Reading an antibody interface on a helix-turn-helix protein

The surface covered by this antibody Fv lay across two helical stretches of a helix-turn-helix protein from Cytophagales and the loops that followed them. It mixed nonpolar side chains with acidic ones and a couple of lysines. The structures and outcomes described here all came from computation, and none was measured in an assay.

Target: MPFRLWLVFLQGISLLELMEDKEIITAYGKLLKEYRERLNLSQEALADLIDSHPTHISRLENGHKQPTLVTIFKLAAALDLKPEGYIKAISESLRKE

Starting design: VH: QVQLLESGGGLVQPGGSLRLSCAASGFPVYLRALSWVRQAPGKGLEWVSGIGPSPNDIYYADSVKGRFTISRDNSKNTLYLQMNSLRAEDTAVYYCARAHSVTNIKSGLSYWGQGTLVTVSS VL: QSVLTQPPSASGTPGQRVTISCSGSSSNIGSNDVSWYQQLPGTAPKLLIYKNDRRLSGVPDRFSGSKSGTSASLAISGLQSEDEADYYCSAWDSSLNAGVFGGGTKLTVL

Modelled complex:
């Protein structure tokens, strides 16, 4: 029994979801970093704005964690953005890649 | 750029009413915590009222409870302070200010308007 | 009478270190973060320090804050003539469910 098939079976539908989700999560994280740096905010300073920890910001920016809907709203507010504008920017980024 | 612009100040008699407006630009007013702070001429700062992102996150200083009402109109991106039963001691410059923290009304106020003068005098 | 107590005035010469104290209670400074504001004549207040010791972006590092128990302190090192202003401490008061300010300290640079 091929070892690769066993690994895929264990990770089945999750691997397919991760491929699509990873593109979106990566785009979110790249835009988060760009907006934060445009405002001259450290990861610690941005985390302070939403009462969070800089490791949470780091994980989001590096695509290691999917943001919750609540996190998207809080971070948009911290960056002085409308949440719908942030979602639009992610969508546009994905279309151009 | 974040900007806050107060208006609606003026001269009013004791017992009168006045509504202050704070037009916000550069951010959606419904996503942030905002406060009114006043300063009587030649005096220190006094916190008056605050409103957070949550609908029930409304607070008043004891000196204004029952007389003042804080509110916002999200379609106009504007914060209001309705002031009723005005007294001479309400005479002050009124500032609109935004909390630094998104989630915490209790945080420091990182953006301020220029203020609007309210004078309560016979 | 302000809820938080500050000295009404302070002074120093250019280059000196000056501290401004802020005294409160368990319901305000003892339980909640302290902020510090600078107010130049004829202008709105400007936030310097939040969360007791964090400088807002753009505030020079010669400004620092600290908190111990129910008291807080603002320190200004390398004092400069443009530091001449009124300084206010502030915190939330959990028993009043409201923000509170100190009475303010007028800093004179000699």
């Amino acid at each position: 029994m091929p070892f690769r098939l066993w690994l895929v079976f264990l990770q089945g539908i999750s691997l397919l979801e991760l491929m699509e989700d990873k593109e979106i999560i990566t785009a979110y994280g790249k835009l988060l970093k760009e907006y934060r740096e445009r405002l001259n905010l450290s990861q610690e300073a941005l985390a302070d704005l939403i009462d969070s920890h800089p490791t949470h910001i780091s994980r989001l920016e590096n695509g290691h964690k999917q943001p919750t809907l609540v996190t998207i709203f809080k971070l948009a507010a911290a960056l002085d953005l409308k949440p719908e504008g942030y979602i639009k920017a992610i969508s546009e980024s994905l279309r151009k890649e | 750029q974040v900007q806050l612009l107060e208006s609606g100040g003026g001269l009013v008699q004791p017992g009168g009413s006045l509504r202050l407006s704070c037009a916000a630009s550069g951010f959606p007013v419904y996503l942030r915590a905002l406060s009114w702070v006043r300063q009587a001429p030649g005096k220190g700062l006094e916190w008056v009222s605050g409103i957070g992102p949550s609908p029930n996150d409304i607070y008043y200083a004891d000196s204004v409870k029952g007389r003042f009402t804080i509110s916002r109109d999200n379609s106009k991106n504007t914060l209001y302070l309705q002031m009723n039963s005005l007294r001479a001691e309400d005479t002050a410059v009124y500032y609109c200010a935004r909390a630094h923290s998104v989630t915490n009304i209790k945080s420091g106020l990182s953006y301020w308007g220029q203020g609007t003068l309210v004078t309560v005098s016979s | 009478q302000s809820v938080l107590t500050q000295p009404p005035s302070a002074s120093g010469t250019p280059g000196q270190r000056v501290t401004i104290s802020c005294s409160g209670s368990s319901s305000n400074i003892g339980s909640n973060d302290v902020s510090w504001y600078q107010q130049l004549p004829g202008t709105a207040p400007k936030l310097l320090i939040y969360k007791n010791d964090r400088r807002l972006s753009g505030v020079p590092d010669r400004f620092s804050g600290s908190k111990s128990g129910t008291s807080a302190s603002l320190a200004i090192s390398g004092l400069q003539s443009e530091d001449e202003a009124d300084y206010y401490c502030s915190a939330w008061d959990s028993s009043l469910n409201a923000g509170v300010f100190g009475g303010g300290t007028k800093l004179t640079v000699l």

Binder residues carry the label VH or VL, and unlabelled residues belong to the target. Numbering runs sequentially along each chain rather than following an antibody scheme. Each trial was made on, and compared with, the best design so far.

Trial 1 was VH R32I+V102L. In CDR-H1, VH Arg32 formed a salt bridge with Asp80 and lay against Ala77, hydrogen bonding to its backbone. In CDR-H3, VH Val102 shared a backbone hydrogen bond with Leu49 and nestled among Ile50, Ala77 and Ala78. Predicted affinity fell sharply, and the binder could not be placed reliably. Isoleucine cannot supply arginine's polar bonds, and leucine may have crowded the valine's niche, but either swap could have been responsible.

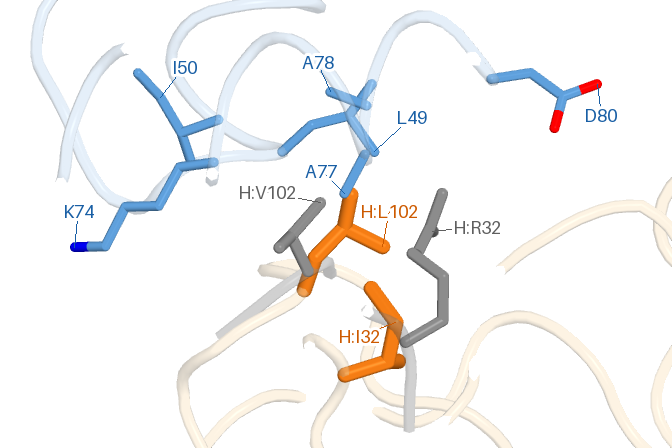
VH R32I+V102L near Leu49, Ile50, Ala77, Ala78 and Asp80, with old side chains gray, new ones orange and target residues blue. Here and below, any dashes link polar atoms that lie close in one sampled model; the discussion ignores those that don't recur across predictions.

Trial 2 made two CDR-H3 swaps, VH H100L+N104T. VH His100 rested on Leu49, while VH Asn104 only grazed Asp51. The calculation favored the pair, and both were carried forward. The new residues kept the same partners. Elsewhere, VH Val102 reached Lys74, VL Arg54 settled against Glu44, and VL Ser57 hydrogen bonded to the Asn40 backbone. Leucine plausibly suited the nonpolar Leu49 better than histidine, although its share of the gain was not isolated.

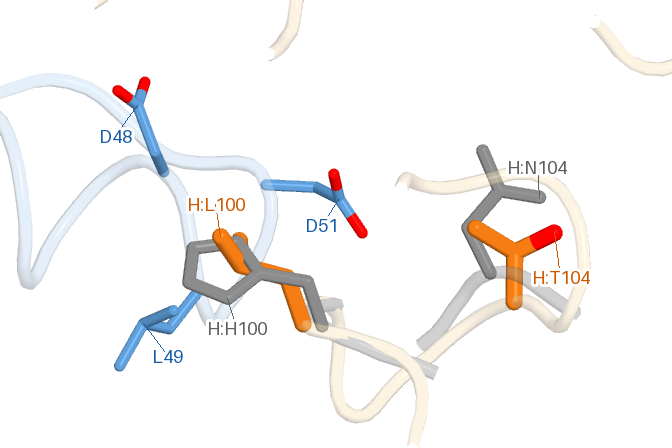
VH H100L+N104T beside Asp48, Leu49 and Asp51.

Trial 3, VH T103Y, replaced a CDR-H3 threonine that hydrogen bonded to Asp51 and touched Lys74. Predicted affinity decreased, and the swap was dropped. The tyrosine lay against Ile50, Asp51 and Lys74, but neither it nor VH Ser101 hydrogen bonded to Asp51. The ring was probably too bulky for the loop to sit comfortably.

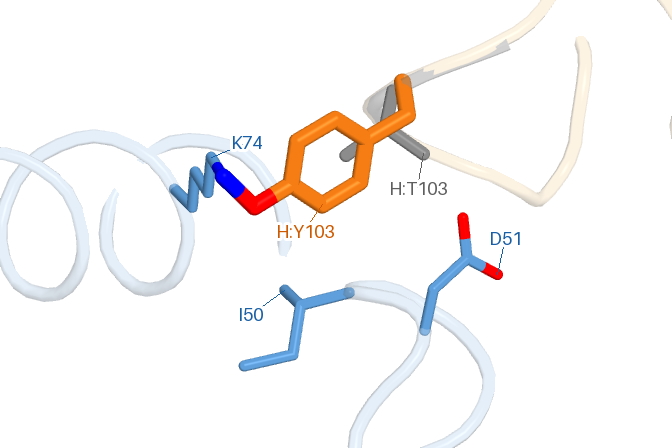
VH T103Y with Ile50, Asp51 and Lys74.

Trial 4 changed CDR-H1 with VH F27K+L31V. VH Phe27 leaned on Asp80, and VH Leu31 on Ala77. The result was a large predicted loss, with no dependable model of the complex. Lysine might have been expected to suit an aspartate, but losing the ring could have unsettled the loop, and valine has less reach than leucine. The two effects could not be separated.

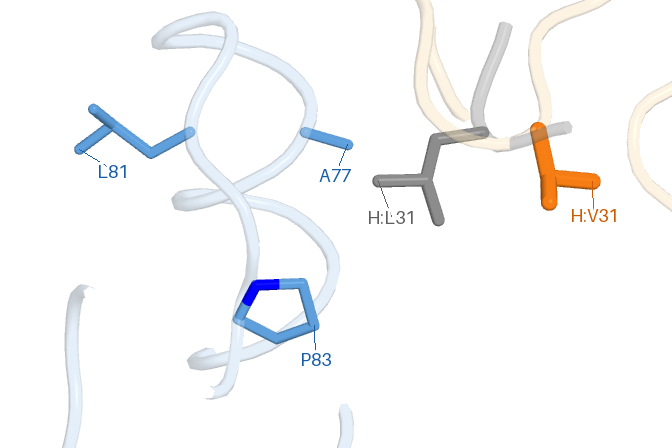
VH L31V, one of the two swaps, near Ala77, Leu81 and Pro83.

Trial 5 was VH R98G, at the base of CDR-H3, where the arginine formed a salt bridge with Asp80. This swap was strongly disfavored by the calculation, which left the binder's position uncertain. Glycine removed the charge and added backbone flexibility, so both the pairing with Asp80 and the loop's support may have suffered.

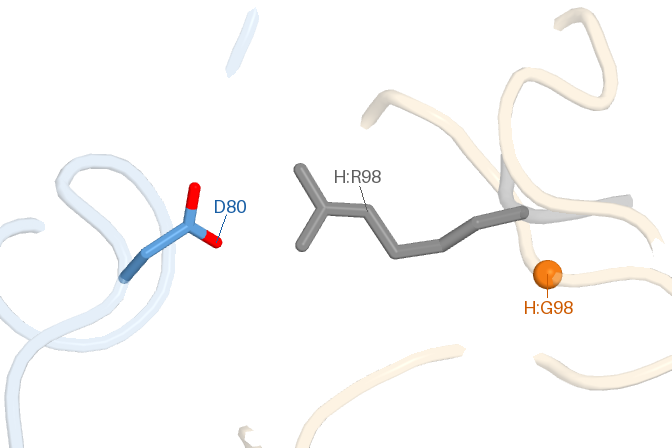
VH R98G opposite Asp80.

Trial 6, VH T103V, returned to the threonine that bonded to Asp51 and touched Lys74. Predicted affinity was essentially unchanged, so threonine stayed. Valine contacted Ile50 and Lys74, while the hydrogen bonds from VH positions 101 and 103 to Asp51 disappeared. Tyrosine had lost those same bonds and fared worse, which suggested that compact size mattered more here than the hydroxyl.

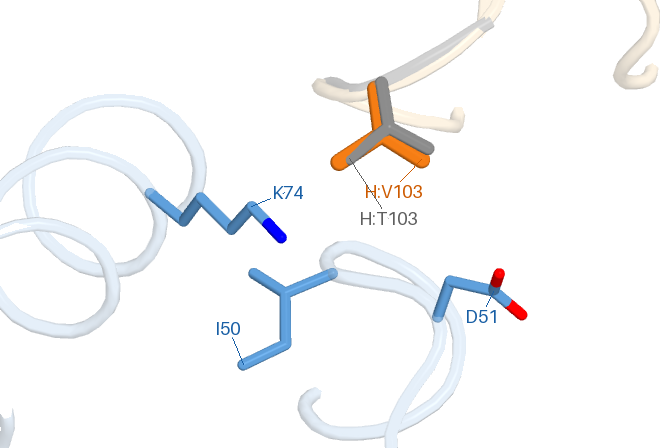
VH T103V among Ile50, Asp51 and Lys74.

Trial 7 combined VH L100V+VL K51T. VH Leu100 touched Leu49, and VL Lys51, in CDR-L2, lay along Asp48 and formed salt bridges with it and Asp51. The pair was predicted to destabilize the complex greatly. Valine still met Leu49 and VH Leu31 picked up Pro83, but VL Thr51 had no lasting contact and VH Ser101 lost its bond to Asp51. Removing a positive charge from this acidic patch was a likely cause, though the shorter valine may have contributed.

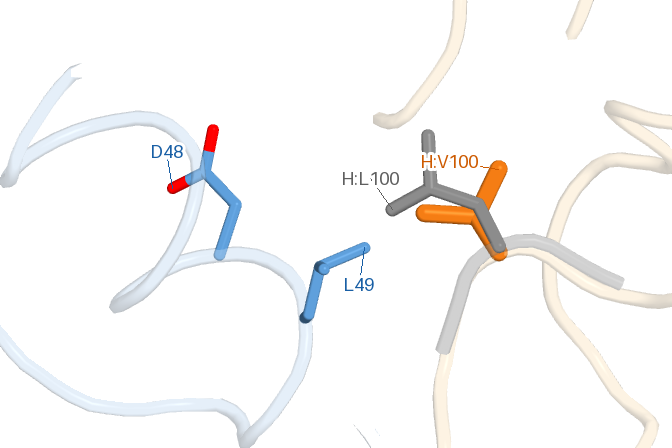
The VH L100V part of the pair, beside Asp48 and Leu49.

Trial 8 was VH A99P+VL S57G. VH Ala99, in CDR-H3, had no steady partner on the target, and VL Ser57, in CDR-L2, bonded to the Asn40 backbone. Predicted affinity increased, and both swaps were kept. Neither new residue held a contact, but VH Leu31 now met Pro83 and VH Thr103 met Ile50. Proline may have stiffened CDR-H3 in a useful shape, or glycine may have eased CDR-L2. The Asn40 bond appeared dispensable.

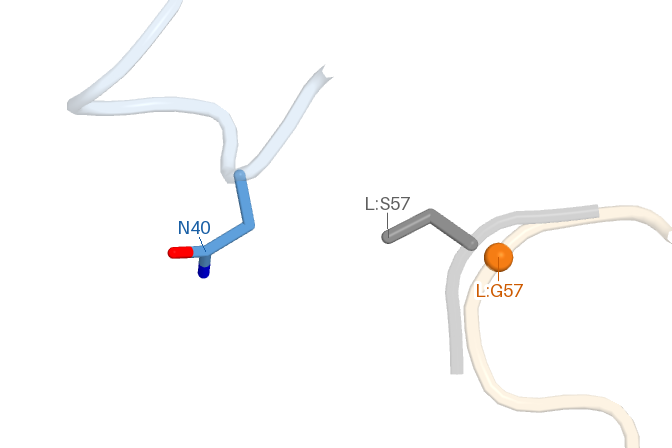
VL S57G, one swap of the pair, near Asn40.

Trial 9 introduced aromatic rings with VH V102F+T103Y. VH Val102 bonded to the Leu49 backbone and sat among Ile50, Lys74, Ala77 and Ala78, while VH Thr103 touched Ile50 and Lys74 and bonded to Asp51. Predicted affinity was far lower, and no trustworthy arrangement emerged. Tyrosine alone had cost less in an earlier design, so phenylalanine probably added to the damage by overfilling a shallow site.

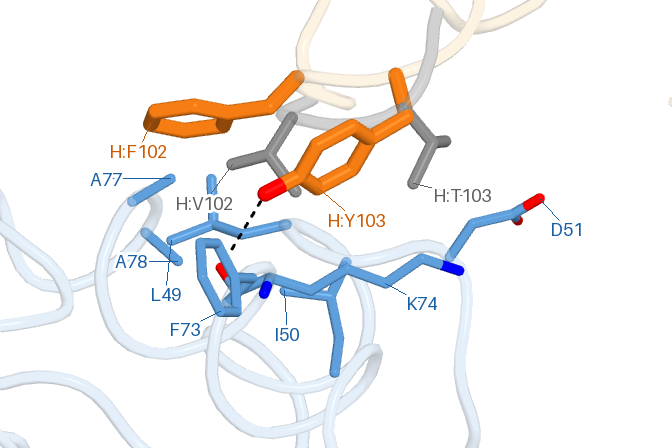
VH V102F+T103Y facing Leu49, Ile50, Asp51, Phe73, Lys74, Ala77 and Ala78.

Trial 10 was VH L100H+I105P, both in CDR-H3. VH Leu100 lay on Leu49, and VH Ile105 made no consistent target contact. A predicted loss followed. Histidine still touched Leu49, as VH Val102 now did too, and the proline stayed clear of the target. This agreed with a preference for leucine at VH position 100, but proline could also have distorted the loop.

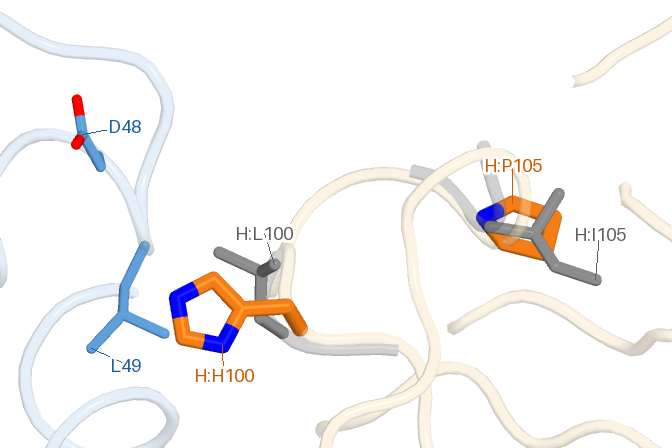
VH L100H+I105P near Asp48 and Leu49.

Trial 11, VH R32Y, exchanged the arginine that held Asp80 and Ala77. The calculation heavily disfavored it and could not settle on a bound position. Tyrosine offers bulk and a hydroxyl but no positive charge. Together with the first trial, this pointed to a need for arginine's charge and long hydrogen bonding reach.

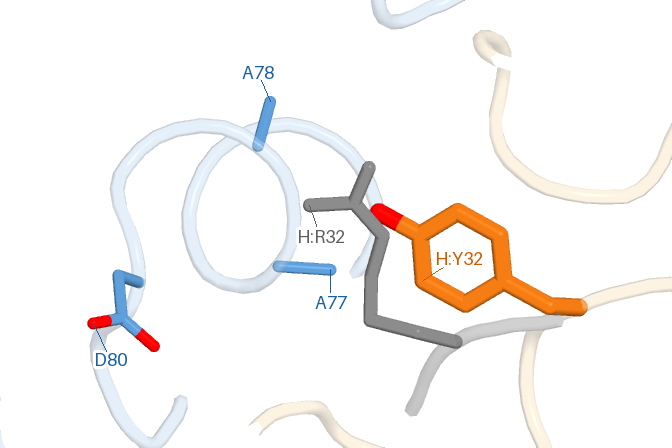
VH R32Y next to Ala77, Ala78 and Asp80.

Trial 12, VH V29S, altered a CDR-H1 valine with no regular target contact. It brought a predicted gain and joined the best design so far. Serine did not engage the target either, so the contacts offered no explanation. An indirect effect on loop shape was possible.

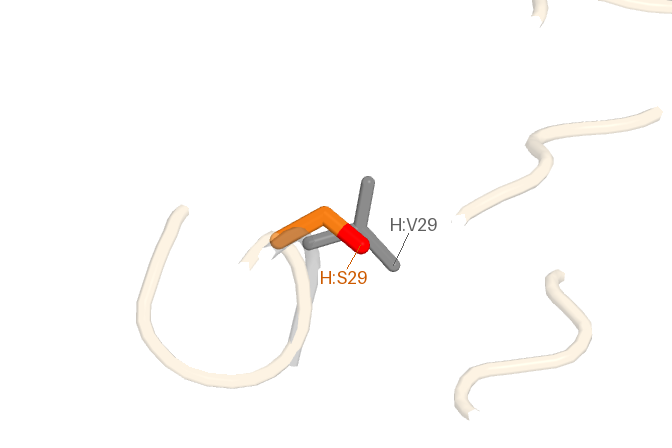
VH V29S, with no target residue close enough to draw.

Trial 13 was VL L56Q, at a CDR-L2 leucine that made no stable contact with the target. Predicted affinity stayed about level, and leucine was retained. Glutamine also found no partner, so polarity there seemed to matter little.

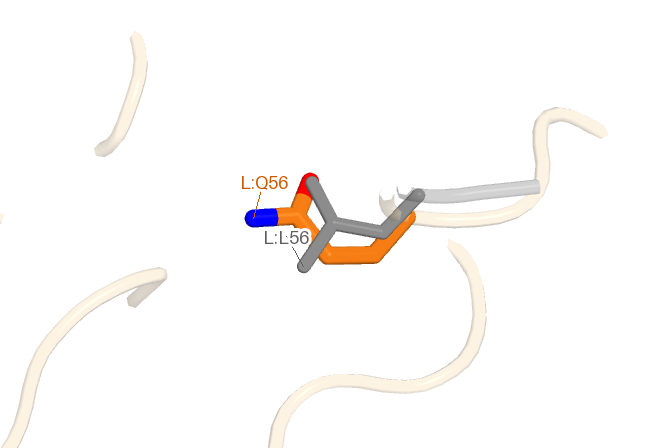
VL L56Q, with no target residue within drawing range.

Trial 14, VH L31D, replaced the leucine resting on Ala77 and Pro83. Predicted affinity was lower. Aspartate merely brushed Ala77 and Leu81, and VH Thr103 lost touch with Ile50. A short, charged side chain was probably a poor cover for this nonpolar patch.

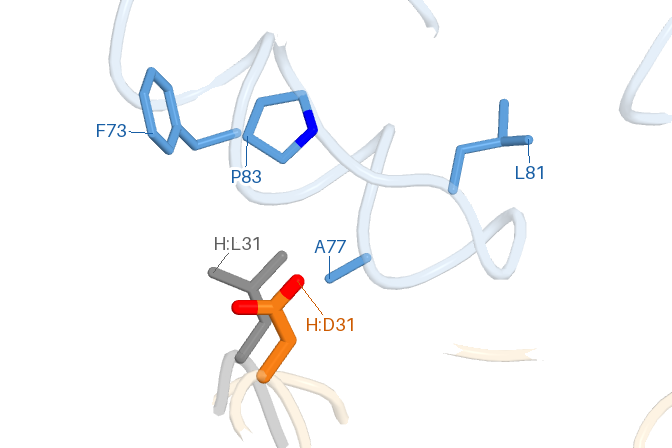
VH L31D near Phe73, Ala77, Leu81 and Pro83.

Trial 15 paired VH L109F+VL S31G, in CDR-H3 and CDR-L1. Neither original residue held on to the target. The calculation was indifferent, and neither swap was kept. The replacements also lacked contacts. A salt bridge from VL Lys51 to Asp51, which came and went between models, reappeared without evident benefit.

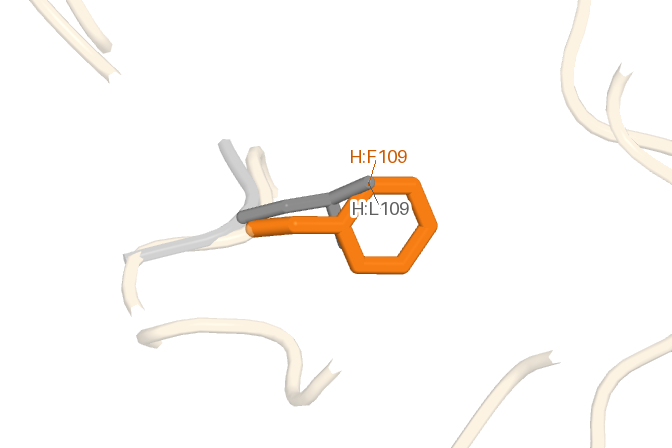
VH L109F, one of the two swaps, with no target residue near enough to show.

Trial 16 took VL S31G alone, again at the serine with no steady contact. Predicted affinity hardly moved, and serine remained. Glycine made no contact either, which suggested that the previous result had not concealed two large opposing effects.

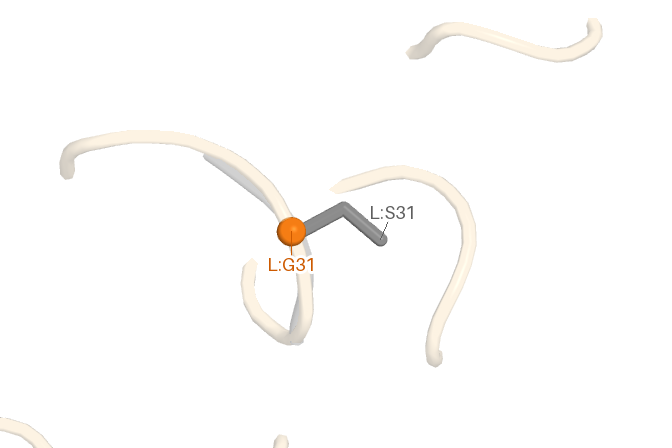
VL S31G, with no target residue close enough to appear.

The best design overall came from trial 12 and carried VH V29S+A99P+H100L+N104T and VL S57G. Its predicted affinity was much higher than that of the start, and its interface was modelled with confidence.

Final design: VH: QVQLLESGGGLVQPGGSLRLSCAASGFPSYLRALSWVRQAPGKGLEWVSGIGPSPNDIYYADSVKGRFTISRDNSKNTLYLQMNSLRAEDTAVYYCARPLSVTTIKSGLSYWGQGTLVTVSS VL: QSVLTQPPSASGTPGQRVTISCSGSSSNIGSNDVSWYQQLPGTAPKLLIYKNDRRLGGVPDRFSGSKSGTSASLAISGLQSEDEADYYCSAWDSSLNAGVFGGGTKLTVL

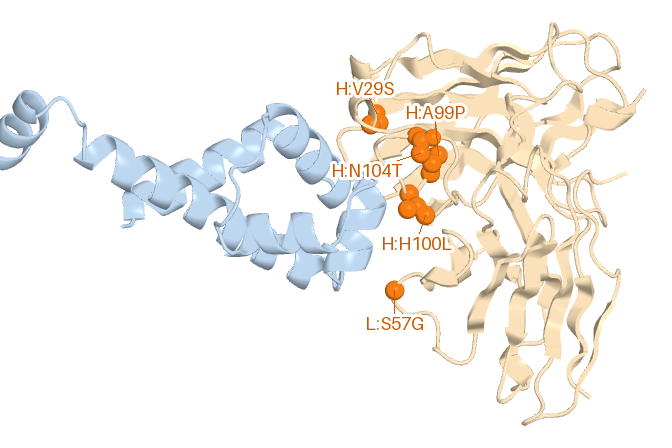
The whole final complex, with the target pale blue, the binder pale orange and side chains that differ from the start shown as orange spheres.

The predictions favored a binder that met the target's acidic patches with positive charge. VH Arg32 and VH Arg98 held Asp80, and replacing either alone caused a large predicted loss. VL Lys51 paired with Asp48, as did VL Arg54, which also reached Glu44 but was never varied. The nonpolar surface appeared to want aliphatic side chains of modest size: VH Leu31 over Ala77 and Pro83, VH Leu100 on Leu49, VH Val102 between the helices, and threonine or valine at VH position 103. Proline at VH 99, serine at VH 29 and glycine at VL 57 accompanied predicted gains without steady contacts of their own. The calculations argued against removing the interface's positive charges, putting aspartate at VH 31, or enlarging VH 102 and 103, and cautioned against giving up VH Phe27, though it and VH Val102 were changed only in pairs.